# Fitting a helical minibinder to a STAS domain from Georgenia

The starting design was a 94-residue minibinder that laid its second and third helices across a strand and a helix of the target, a STAS domain-containing protein from Georgenia. All structures and outcomes described here were computed, and none rests on a binding measurement.

Target sequence: MLNFNVRMDDPIGTTRVQVAGMLDVHNATEFSHMVHQVSEAAGTRACYDFTELDVVDSAGWAAVRTFVRDAQEYGGDVRPPANA

Starting design: MSKEEKKELLKFLKKEALEILEENEGKGKSNKELGEEIANKLLNIIMAKGGEGSKFASLAAKIYIIGAKDISREEFKEKIKEIFEEALEEVEKE

Backbone model:
Amino acid sequence: MLNFNVRMDDPIGTTRVQVAGMLDVHNATEFSHMVHQVSEAAGTRACYDFTELDVVDSAGWAAVRTFVRDAQEYGGDVRPPANA
Amino acid sequence: MSKEEKKELLKFLKKEALEILEENEGKGKSNKELGEEIANKLLNIIMAKGGEGSKFASLAAKIYIIGAKDISREEFKEKIKEIFEEALEEVEKE
Repeated sequence: MLNFNVRMDDPIGTTRVQVAGMLDVHNATEFSHMVHQVSEAAGTRACYDFTELDVVDSAGWAAVRTFVRDAQEYGGDVRPPANA
Repeated sequence: MSKEEKKELLKFLKKEALEILEENEGKGKSNKELGEEIANKLLNIIMAKGGEGSKFASLAAKIYIIGAKDISREEFKEKIKEIFEEALEEVEKE
């Protein structure tokens, strides 16, 4: 089960989007759609924190890697899962 | 997800967003703080729903962005309603 926590980083004014929980084949597509939707709307003013994300299979890892690659195109910053 | 299910989800998300505004009237919260609360609530409802509901995640982000603008509470509330009205119209065209 995934949980989103969106907040403003006060010193910088950057949006922080944290995602925690288990990422696997059952929710990877939804995760990918959600973070891409948020990224498109937020533009370069967002930072994505996946350090609390528990990626348990190859579908989960593929979704993370795809978003990291796409976020670089928009200039977004991504903190990968802790065991990346 | 059927057209009717999408509309029902959108109506539920709209209701949740407006309830957050109502519950926090007179508590001194800024549009930024309310936008964060609304965005978090909506994103987590959408994630829990799963399926094609995930495509509505942009609505939460839009509300967050609008909340960061220097506008009145009345204009903030109106823009939130407009976001949902536009999304409902999009679903009607499907």

Binder helix 2 ran along the target's N-terminal strand, where its E36, N40 and N44 hydrogen-bonded to the backbone of target M8, V6 and F4, respectively. Binder L43, I46 and M47 gathered around M34 on the target helix, with L43 and M47 also reaching target F4.

Binder helix 3 followed the target helix, placing S54, A57, S58 and A61 along the target's E30, H33, M34, Q37 and V38. Farther along, binder Y64 lay against target V6, M8 and T15. Each variant was made from the best design so far and compared with it, and all mutations refer to the binder.

## The strand edge and the face of the target helix

With E36R, predicted affinity was lower. The glutamate had rested against target R7 and hydrogen-bonded to the backbone of M8, whereas the arginine only grazed M8. Binder A57 also lost its contact with target Q37. Giving up the backbone bond and placing a positive charge beside the target's own arginine probably both counted against the mutation.

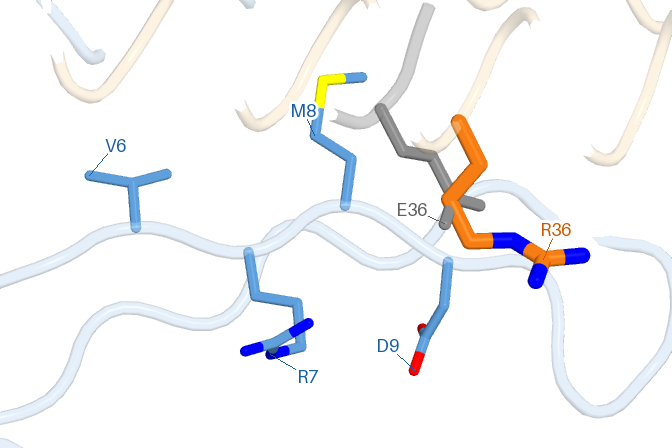
E36R beside target V6, R7, M8 and D9, with the old side chain in gray, the new one in orange and target residues in blue. Only one of the repeated predictions is pictured each time, with dashes for its possible hydrogen bonds; the description keeps to bonds found in a majority of the models.

A57V sent computed binding sharply down. The alanine had sat against target M34 and Q37, and with valine there the binder could no longer be placed reliably on the target. Two extra methyl groups are a small addition, but the helices probably approached too closely here to admit a branched side chain.

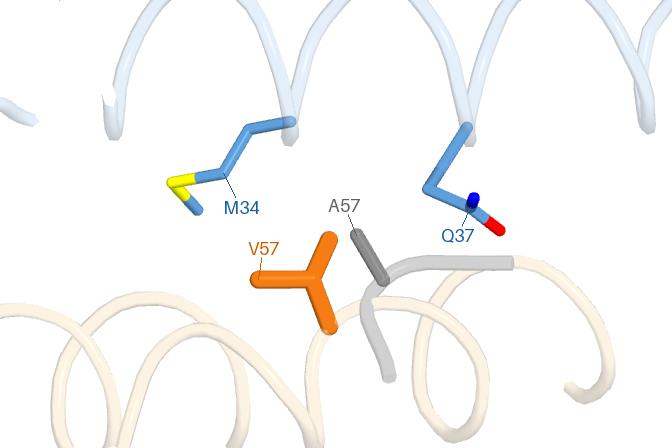
A57V with target M34 and Q37.

The triple mutation G51R/S54E/K55E was predicted to be severely damaging. The backbone of binder G51 had hydrogen-bonded to target E30, binder S54 had touched E30 and M34 while bonding to H33, and binder K55 had only skimmed Q37. The variant gave no trustworthy complex to inspect. A glutamate near target E30 could be repelled, and replacing a loop glycine could strain the turn, but the three effects could not be separated.

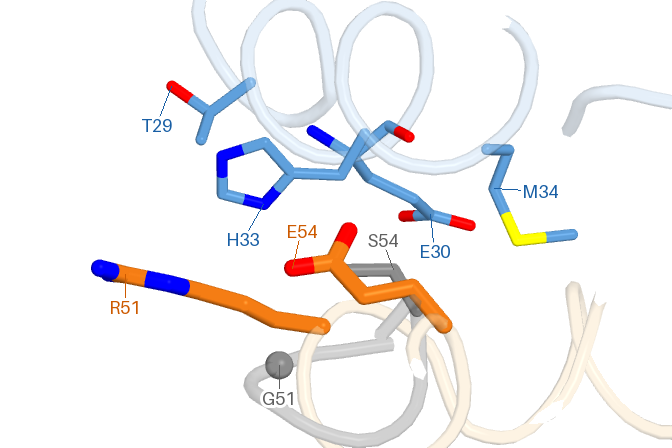
S54E and G51R near target T29, E30, H33 and M34.

N40K/N44K/I65L was far inferior by the score, and its binding mode was uncertain. Both asparagines had bonded to the target strand's backbone, and N44 also to target N3, while binder I65 had been at the fringe of target A41 and A42. An amide can both donate and accept hydrogen bonds at a strand edge, which a long, flexible lysine cannot imitate. Losing both amides was a plausible cause, though neither lysine was tested alone.

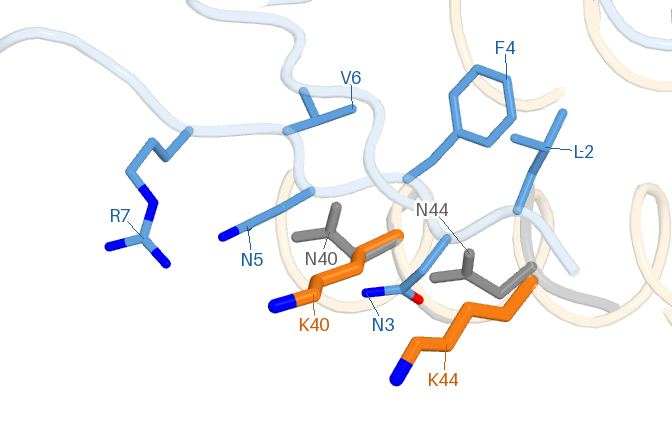
N40K and N44K, superimposed on the earlier design's pose, along target L2 through R7.

Predicted affinity was much lower for N40F/G50E/K55L, again without a dependable model of the complex. Binder G50 and K55 had made only marginal contact with target E30 and Q37. Binder N40 had been more engaged, lying against target N5 and V6, and phenylalanine has no side-chain group to replace its bond to the V6 backbone. That loss may have mattered, as may the new acid near target E30.

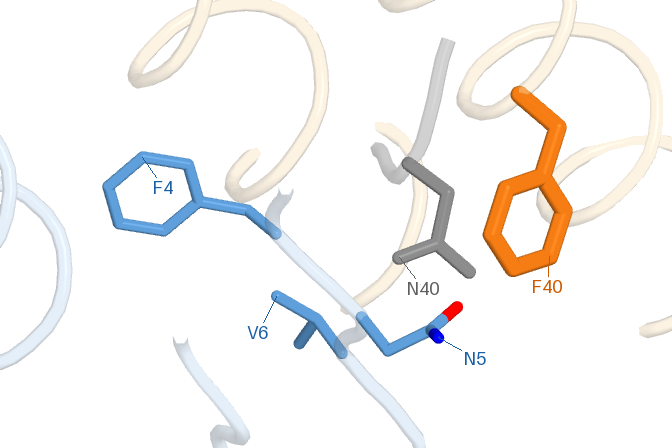
N40F facing target F4, N5 and V6.

On its own, S54Q was expected to hurt. The glutamine lay against target E30, H33 and M34 but lacked the serine's hydrogen bond to H33. Two other hydrogen bonds also disappeared, from binder G51 to target E30 and from binder N44 to target N3. The longer side chain may have nudged the binder out of its seat, suggesting limited room at position 54.

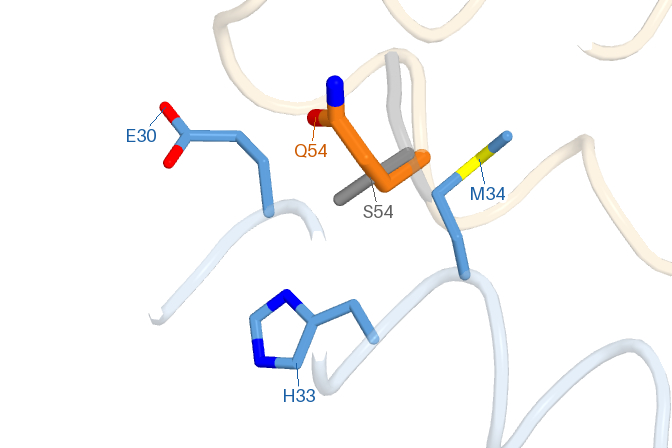
S54Q among target E30, H33 and M34.

Computed binding fell steeply with L43V/I46R/A57V, which yielded no credible docked arrangement. All three original residues had touched target M34, and binder L43 had also reached F4. Shortening the leucine and introducing a charge could have disturbed this hydrophobic cluster. However, A57V had produced a similar drop by itself, so little could be learned about the other two mutations.

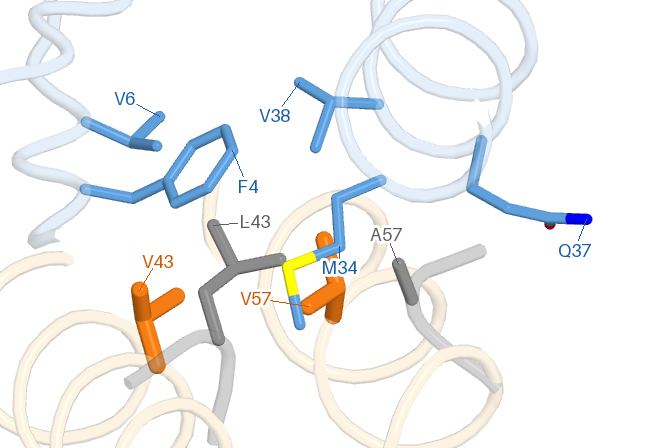
A57V and L43V with target F4, V6, M34, Q37 and V38.

## The patch around target M8 and the binder's first helix

Y64F was predicted to be advantageous and was carried forward. Removing the hydroxyl cost a hydrogen bond to target T15, but the ring stayed against V6, M8 and T15 and now reached R7. Binder L43 also gained contact with target V6. This largely nonpolar patch seemed to reward close packing more than a hydroxyl that had to shed water to make its bond.

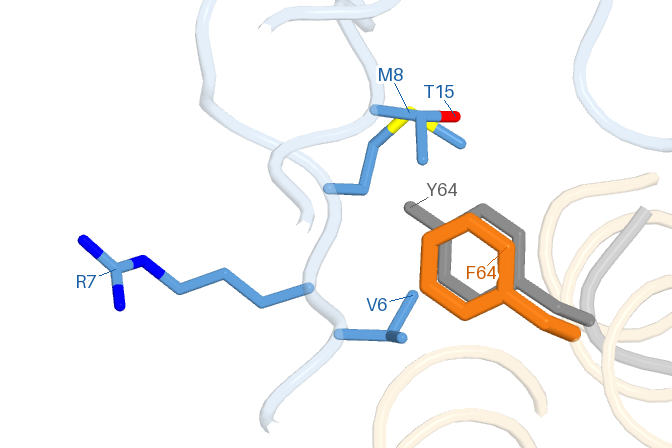
Y64F against target V6, R7, M8 and T15.

K7I left predicted affinity essentially unchanged and was not kept. This position lay on binder helix 1, where neither lysine nor isoleucine made lasting contact with the target, so the extra hydrophobicity had nothing on the target to pack against.

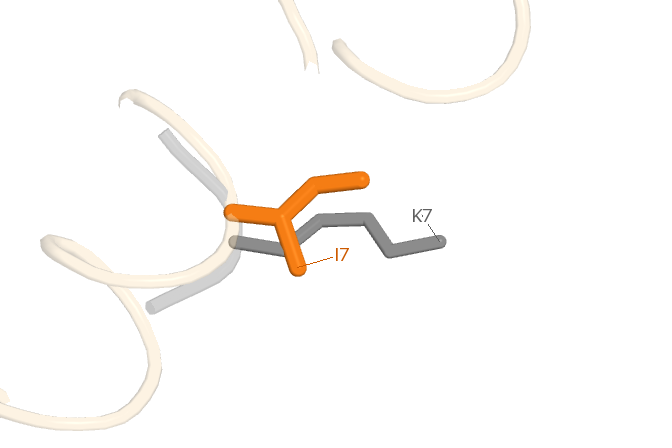
K7I, with no target residue close enough to be drawn.

## Along the target helix and across to the strand

S54A/A61I/I65K was far superior by the score and became the best design so far. Binder A54 lay against target H33 and M34, without the serine's hydrogen bond. Where binder A61 had touched only target V38, isoleucine spanned V38, A41 and A42. Binder K65 kept its predecessor's contact with A42 and added hydrogen bonds to the backbone of target A41 and A42, at the end of the helix, where exposed carbonyls suit a lysine.

The gain came despite the loss of binder G51's bond to target E30 and of the links from binder A57 and S58 to target Q37. Better filling of the hydrophobic space near target V38 was an attractive explanation, but no one mutation could be credited.

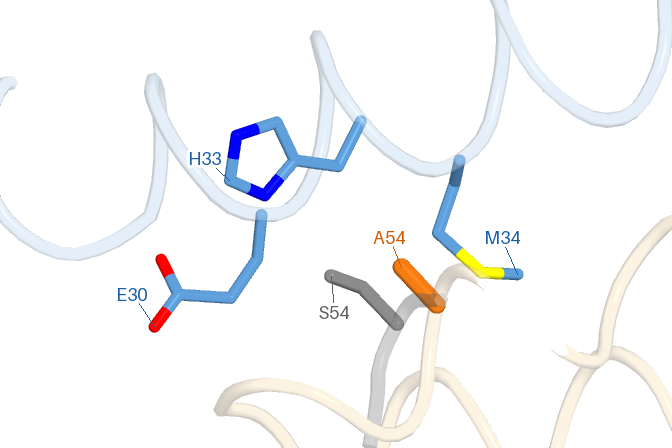
S54A beside target E30, H33 and M34.

Computed binding went up with N40T, which was also retained. Threonine preserved the asparagine's hydrogen bond to the target V6 backbone and its contact with N5, though it no longer packed against V6. Binder A39 now met V6, and binder L43 shifted its contact from V6 to target V38. A shorter side chain able to make the same bond probably let helix 2 settle more snugly, a reading consistent with the poor showing of the variants carrying bulky lysine or phenylalanine here.

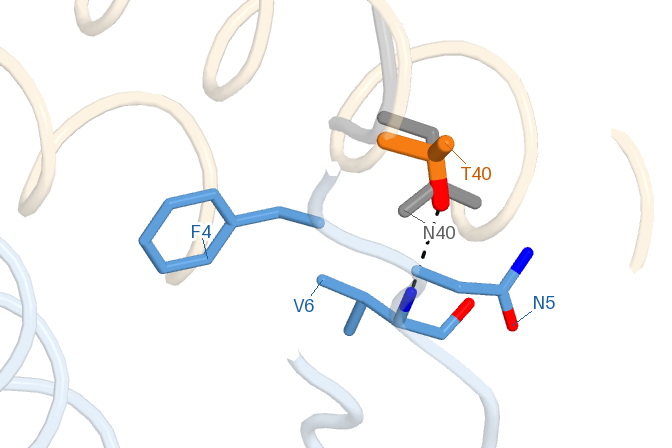
N40T alongside target F4, N5 and V6.

K65V was predicted to be tolerated, with no clear gain, so the lysine stayed. Valine made no persistent contact with the target, giving up both the bonds to the A41 and A42 backbone and the packing on A42. Those interactions were apparently worth little, perhaps because water competed for them. This suggested that the earlier triple mutation owed more to position 54 or 61, without distinguishing between them.

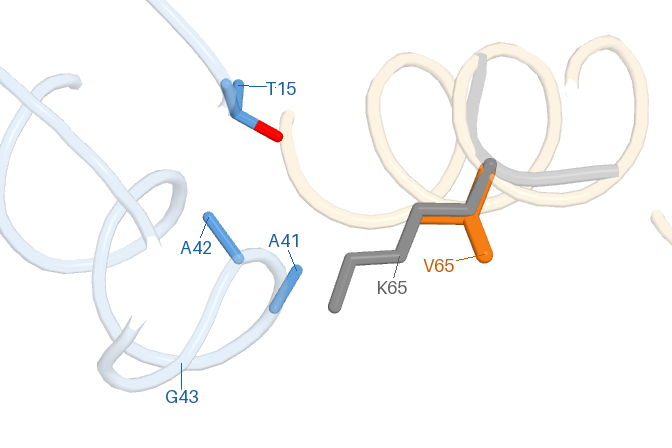
K65V near target T15, A41, A42 and G43.

## Side chains in and around the groove

F64L made no appreciable difference to computed binding, and phenylalanine remained. Leucine still covered target V6, R7 and M8 but lost T15. Binder K32 and K65 formed new interactions with target M8, and L43 replaced A39 against target V6. Position 64 thus seemed to need a sizeable hydrophobic side chain, though not necessarily an aromatic one.

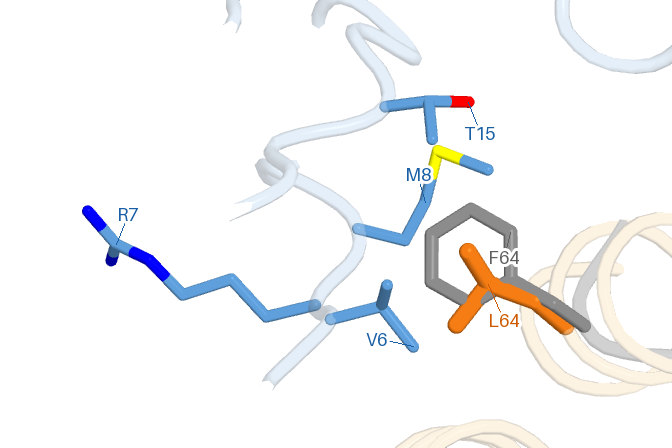
F64L with target V6, R7, M8 and T15.

I46R/K55L/I61L was inferior by the score. Binder R46 kept the contact with target M34 and added a salt bridge to E30, while L55 stayed clear of the target. Binder L61 still touched target A41 and A42 but, unlike isoleucine, missed V38.

The surrounding contacts shifted too. Binder A54 and A57 engaged target Q37 and A57 reached V38, but binder A39, N44 and A54 lost their links to target V6, N3 and H33, respectively. A poorer fit at position 61 may have contributed, although it was not isolated. The new salt bridge was not enough to rescue the combination.

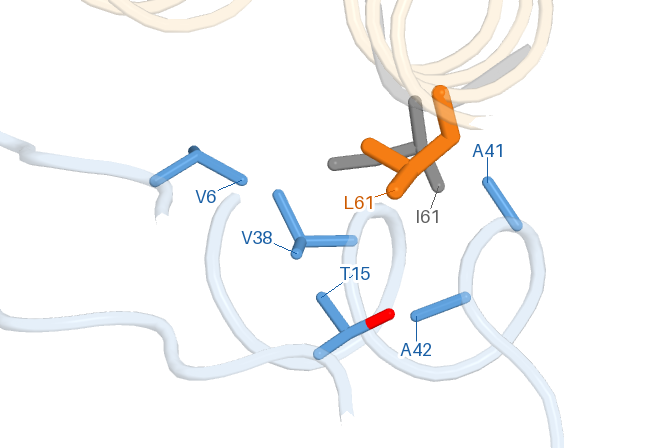
I61L near target V6, T15, V38, A41 and A42.

Predicted affinity held about level with K32E, which was not adopted. Like the lysine, the glutamate rested on target M8, but it brought a negative charge close to target D10. Contacts from binder N44 to target N3 and from binder A68 to target M8 also lapsed. Exposure to solvent at this rim may have softened the repulsion.

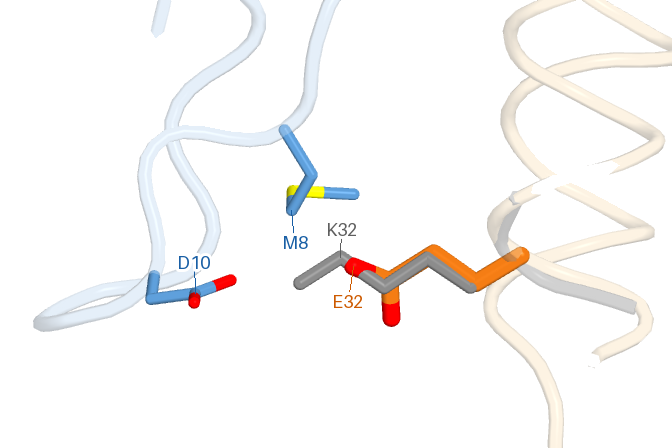
K32E beside target M8 and D10.

A39L was expected to hurt considerably. Leucine touched target V6 just as alanine had, but binder T40 lost target N5, binder L43 lost target M34, and binder N44 lost its hydrogen bond to target N3. The larger residue probably acted as a wedge, loosening helix 2 along its length without finding any new partner.

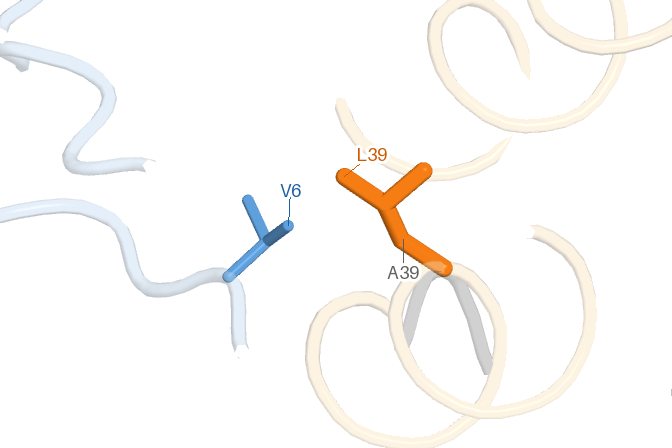
A39L facing target V6.

## What the target wants from a binder

The best design overall carried N40T/S54A/A61I/Y64F/I65K. It had a confidently modelled interface and was far superior to the starting design by the score.

Final design: MSKEEKKELLKFLKKEALEILEENEGKGKSNKELGEEIATKLLNIIMAKGGEGAKFASLAIKIFKIGAKDISREEFKEKIKEIFEEALEEVEKE

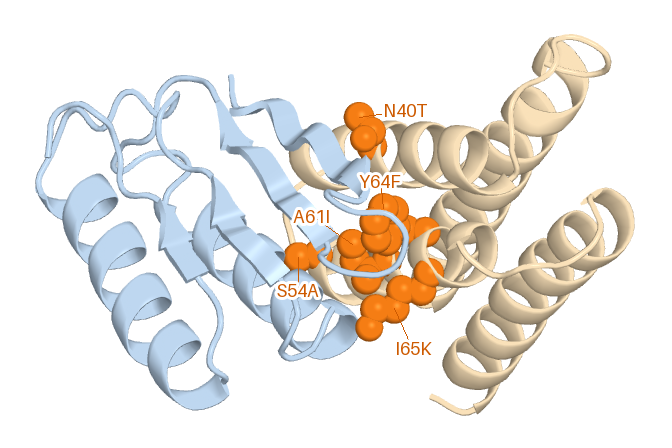
The whole final complex, with the target in pale blue, the binder in pale orange and side chains that differ from the start as orange spheres.

Along the target strand, the predictions favored polar side chains that could bond to the exposed backbone: binder E36 at target M8, T40 at V6 and N44 at F4. Threonine outperformed asparagine at position 40, whereas the evidence for N44 came only from its contacts and a combined variant.

Between strand and helix, they favored hydrophobic packing. Binder L43, I46 and M47 surrounded target M34 in the final model, though none was tested singly. Isoleucine at binder position 61 covered target V38, A41 and A42, and either phenylalanine or leucine at 64 suited the patch around target V6 and M8.

Where the chains came closest, the predictions favored small residues, with alanine at binder positions 39 and 57 and alanine or serine at 54. Added bulk at those positions and a positive charge at 36 were the clearest things to avoid, while positions 7, 32 and 65 accepted the single mutations tried. On this target, a close, uncrowded fit and an intact set of bonds to the strand backbone were expected to matter more than extra polar contacts at the rim.